How does a binder grip a surface that mixes opposite charges with greasy side chains and exposed backbone? This site on Rpo5, a subunit of archaeal RNA polymerase, has a helix bearing both lysine and aspartate, and nearby a strand with aromatic residues and backbone groups open to hydrogen bonding. The binder is a nanobody, numbered sequentially along its chain.

Target sequence: MFTKTKSQLEKPKMSIKKHNLVPKHTLLTDKQKEKLLADLHVTIKELPKIRLSDSAIQPLEAKSNDIIKISRESRSAGNSVYYRIVIE

Starting nanobody: QVQLQESGGGLVQAGGSLRLSCAASGSTSGIDIMGWYRQAPGKQRELLASIYRDGGPYYADSVKDRFTISRDNAKNTVYLQINSLKPEDTAVYYCNSRKRLSVASFDEYWGQGTQVTVSS

Every structure and outcome here is a model's prediction, and none has been checked by experiment.

Initially, the nanobody's CDR3 pairs with the target strand through N79, V81 and Y83, while CDR1, CDR2 and the framework meet the helix at K31, K35 and D39. Each round mutates the reference, the best design so far, and is compared with it.

Round 1. What does R53S+K99L do to the nanobody's CDR2 and CDR3?

Prediction: Computed binding falls sharply, and no reliable pose emerges. Neither original residue holds a steady contact with the target, so contacts do not explain the loss.

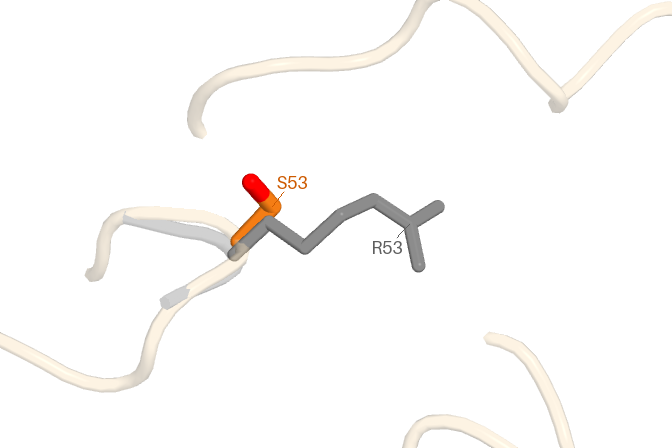
R53S overlaid on the reference pose, with no target residue near enough to draw; close-ups show old side chains gray, new ones orange and target residues blue. Throughout, dashed lines are the polar contacts of just the one model drawn; only those that persist from model to model count as bonds in the text.

Round 2. What follows from Y52F in CDR2?

Prediction: The variant is expected to bind far more weakly, with an uncertain pose. Y52 rests against target D39 and hydrogen-bonds to it. Phenylalanine lacks only the hydroxyl, suggesting that this carboxylate needs a polar partner.

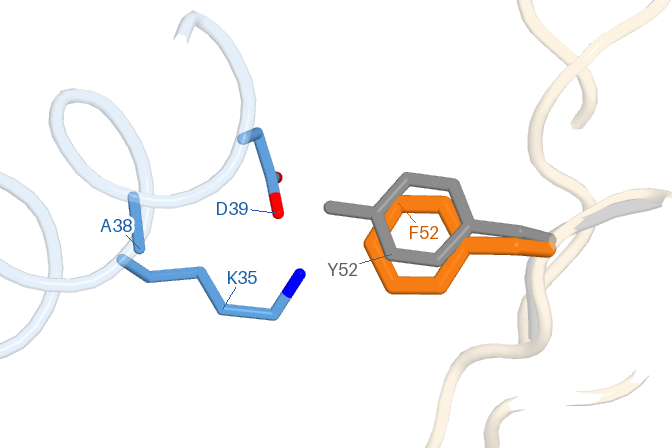
Y52F overlaid on the reference pose, beside target K35, A38 and D39.

Round 3. How does R98H+S105G in CDR3 fare?

Prediction: Computed binding drops steeply, and the model cannot place the nanobody confidently. R98 forms a salt bridge with target D39, and S105 touches target Y82. Histidine is shorter and mostly neutral, while glycine may loosen the loop. Either could be responsible.

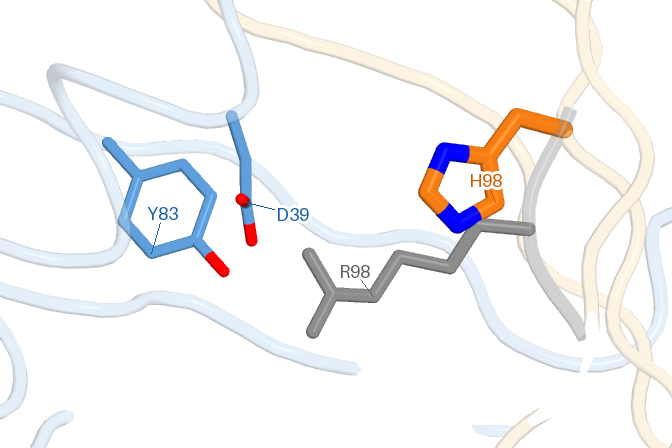
R98H with target D39 and Y83.

Round 4. What about Y58E+R100I, in CDR2 and CDR3?

Prediction: Much weaker binding is predicted, without a trustworthy pose. In the reference, Y58 lies against target K35, while R100 packs against target L40 and hydrogen-bonds to its backbone. The pair removes both an aromatic surface and a donor, so blame cannot be assigned.

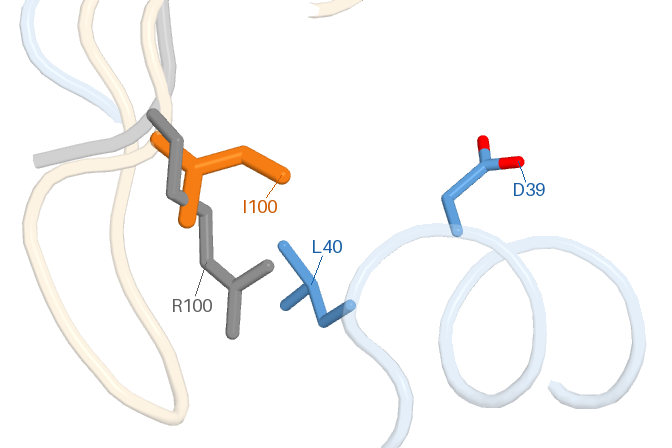
R100I with target D39 and L40.

Round 5. And R100N alone?

Prediction: Computed binding goes far down, leaving the pose in doubt. Asparagine can donate hydrogen bonds, but is probably too short to reach the target's L40 backbone and cover its side chain as arginine does.

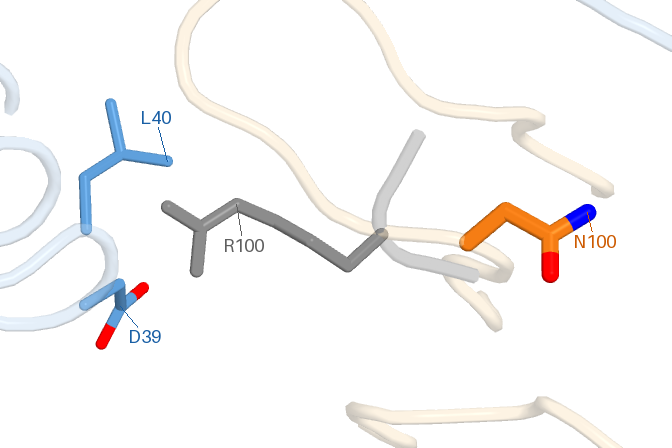
R100N overlaid on the reference pose, beside target D39 and L40.

Round 6. What is the effect of S105H+D107P in CDR3?

Prediction: This pair is predicted to bind much more weakly, with no dependable pose. S105 meets target Y82, and D107 hydrogen-bonds to target S80. Proline cannot make that bond and may distort the paired strand, though histidine's bulk could also matter.

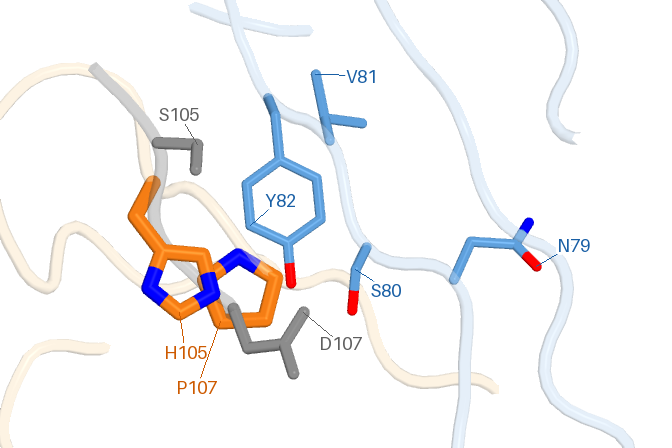
S105H+D107P with target N79, S80, V81 and Y82.

Round 7. What happens with I33D+R100G, in CDR1 and CDR3?

Prediction: Computed binding plunges, and the pose is unresolved. I33 lies against target D39, where another aspartate would plausibly be repelled. Glycine also removes the side chain that holds target L40.

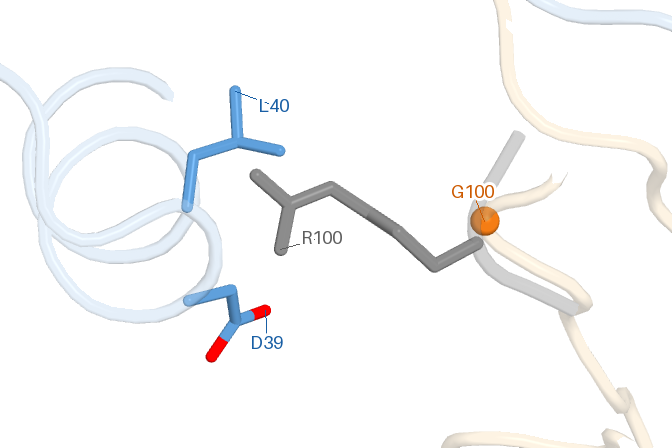
R100G overlaid on the reference pose, beside target D39 and L40.

Round 8. How does Y52R+V103I, in CDR2 and CDR3, compare?

Prediction: Computed binding goes up, and this becomes the reference. R52 replaces tyrosine's hydrogen bond to target D39 with a salt bridge. I103 packs against target V42, which valine only grazed. Both changes look favorable, but neither is tested alone. Meanwhile, nanobody R98 leaves D39, hydrogen-bonds to target Y83 and sits near the like-charged target K69.

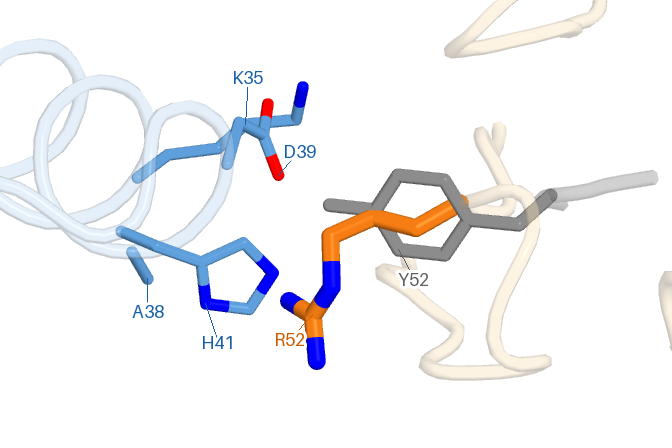
Y52R with target K35, A38, D39 and H41.

Round 9. What does D107E do in CDR3?

Prediction: The variant is predicted to bind more tightly and is carried forward. In the current reference, D107 touches target A77, whereas glutamate touches G78. The extra length may suit this loop, but so small a contact change explains little.

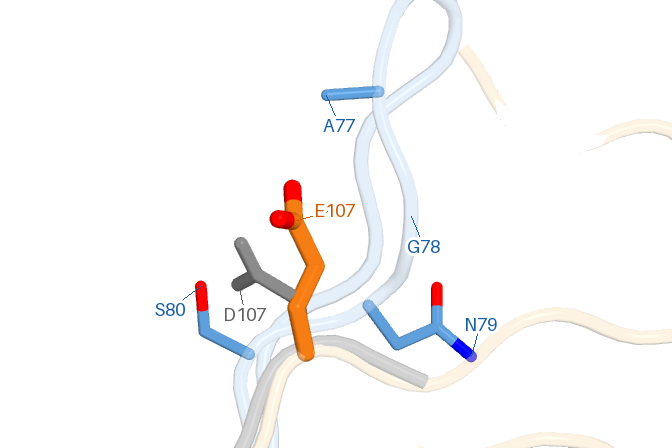
D107E with target A77, G78, N79 and S80.

Round 10. What comes of S105D?

Prediction: Computed binding is essentially unchanged, so the reference stays. Aspartate keeps the contact with target Y82 and adds a salt bridge to target R84. Nanobody I103 gains contacts with target E46 and P48, while E107 loses G78. The cost of stripping water from the charges may offset the new bridge.

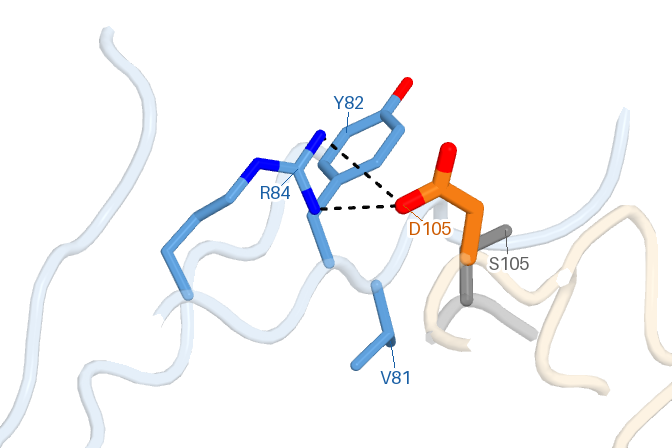
S105D with target V81, Y82 and R84.

Round 11. How does S105T+F106G fare?

Prediction: A large fall in computed binding results. Threonine still touches target Y82, and G106 keeps the backbone hydrogen bond to target V81, but the phenyl ring's packing against target L40 and Y83 disappears. That loss is the likelier cause, and a new salt bridge from nanobody E108 to target K69 does not make up for it.

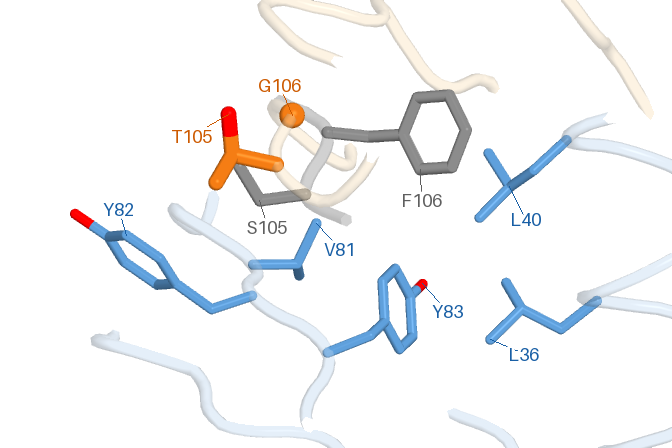
S105T+F106G with target L36, L40, V81, Y82 and Y83.

Round 12. What about R100M+S105V?

Prediction: Binding is predicted to be far weaker. Valine preserves the Y82 contact, but methionine loses the hydrogen bond to target L40 and scarcely reaches that residue. The pose shifts, with nanobody L47 and S50 moving from target K35 to D39. Together with R100N, this suggests that position 100 needs both length and a donor.

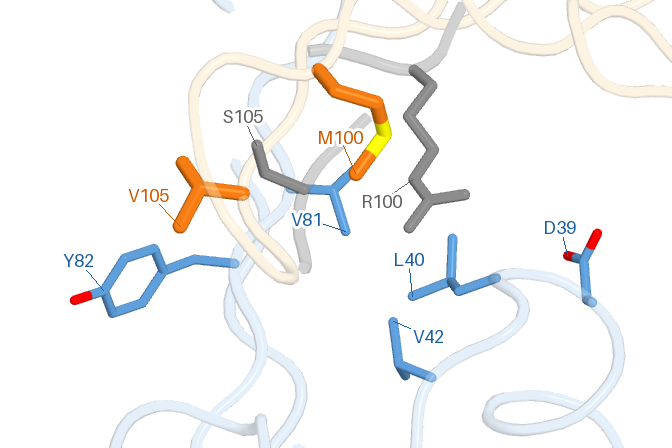
R100M+S105V with target D39, L40, V42, V81 and Y82.

Round 13. What does F106L do alone?

Prediction: Computed binding goes down. Leucine keeps the backbone bond and packs against target V81 and Y83, but misses L40. The larger phenyl ring apparently spans this hydrophobic patch better.

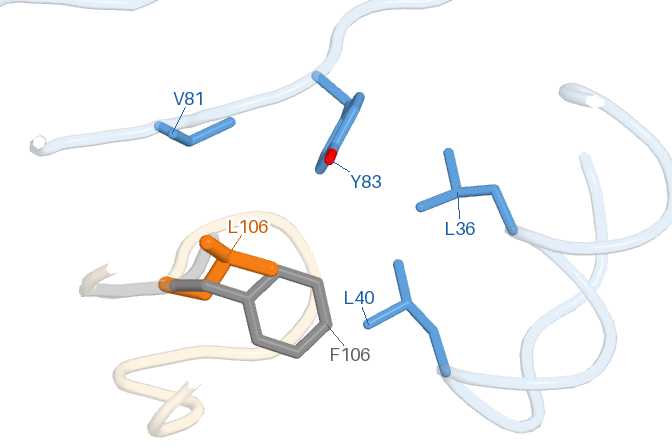
F106L with target L36, L40, V81 and Y83.

Round 14. What is the result of R98L+S105D?

Prediction: Tighter binding is predicted, making this the new reference. D105 again bridges to target R84, and nanobody I103 again reaches E46 and P48. L98 has no steady target contact, giving up both the hydrogen bond to Y83 and the proximity to K69. Since S105D alone was neutral, R98L seems to tip the balance, perhaps by relieving repulsion now that nanobody R52 serves target D39.

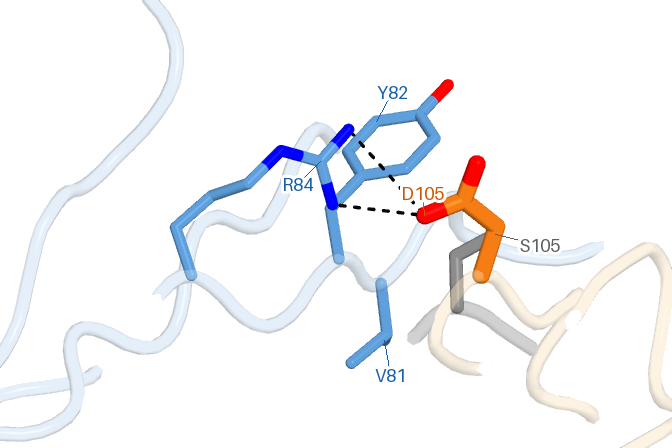
S105D with target V81, Y82 and R84.

Round 15. How does Y58F+F106Y compare?

Prediction: The pair is expected to bind more weakly. F58 still lies against target K35, and Y106 retains phenylalanine's contacts with target L40, Y83 and V81. Nanobody R52 gains a contact with target H41. The contacts leave the decline unexplained.

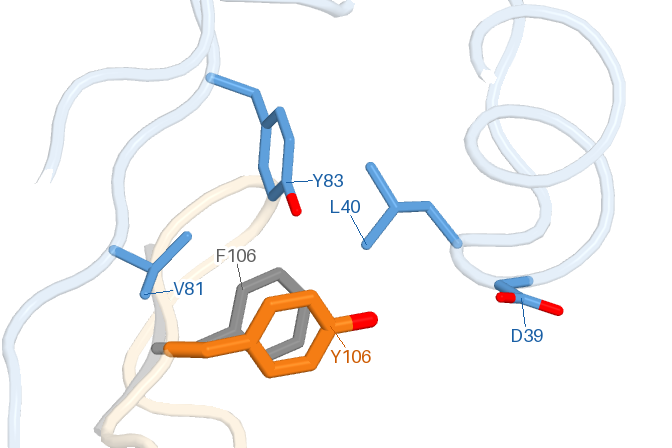
F106Y with target D39, L40, V81 and Y83.

Round 16. What follows from S50Y in CDR2?

Prediction: Computed binding goes down sharply. Serine's hydrogen bond to target K35 gives way to a ring that touches K35 and D39 and hydrogen-bonds to D39. However, nanobody I33 loses D39, L47 loses K35, and D61 loses its salt bridge to K31. The bulk probably pries this face off the helix.

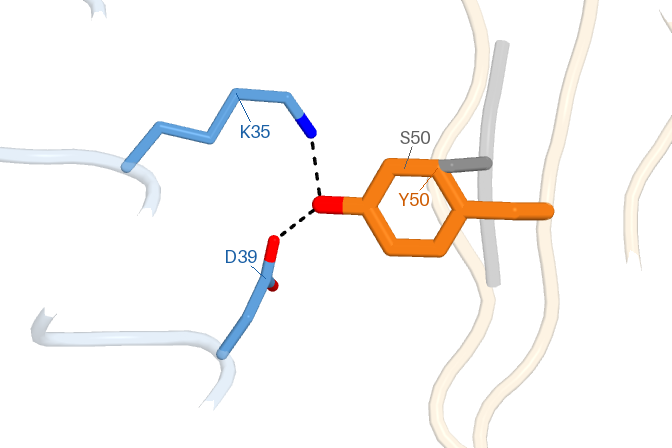
S50Y with target K35 and D39.

The best design overall carries Y52R+R98L+V103I+S105D+D107E. It has a confidently modelled interface and is predicted to bind far more tightly than the starting nanobody.

Final sequence: QVQLQESGGGLVQAGGSLRLSCAASGSTSGIDIMGWYRQAPGKQRELLASIRRDGGPYYADSVKDRFTISRDNAKNTVYLQINSLKPEDTAVYYCNSLKRLSIADFEEYWGQGTQVTVSS

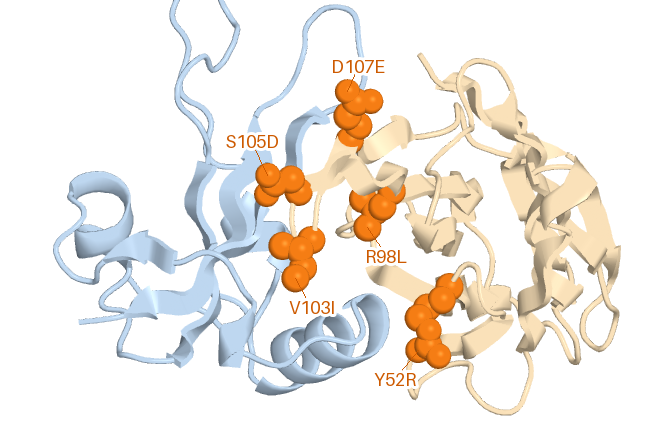
The final complex, with the target pale blue, the nanobody pale orange and side chains that differ from the start as orange spheres.

What does this target want from a binder? Along its strand, the predictions favor CDR3 backbone pairing from nanobody positions 104, 106 and 108, with phenylalanine at 106 covering target L40 and Y83. They favor arginine at 100 for the L40 backbone, and glutamate over aspartate at 107. At the helix, they favor a donor at 52 for target D39, and a small polar residue at 50 for K35, supported by nanobody I33, L47, Y58 and D61.

R52 and a hydrophobic I103 near target V42 are favored as a pair. In that setting, so is an uncharged L98 alongside D105, which faces target R84. The predictions argue against shortening 100, shrinking 106, enlarging 50 or leaving 52 without a donor, and against assuming that an added salt bridge is enough.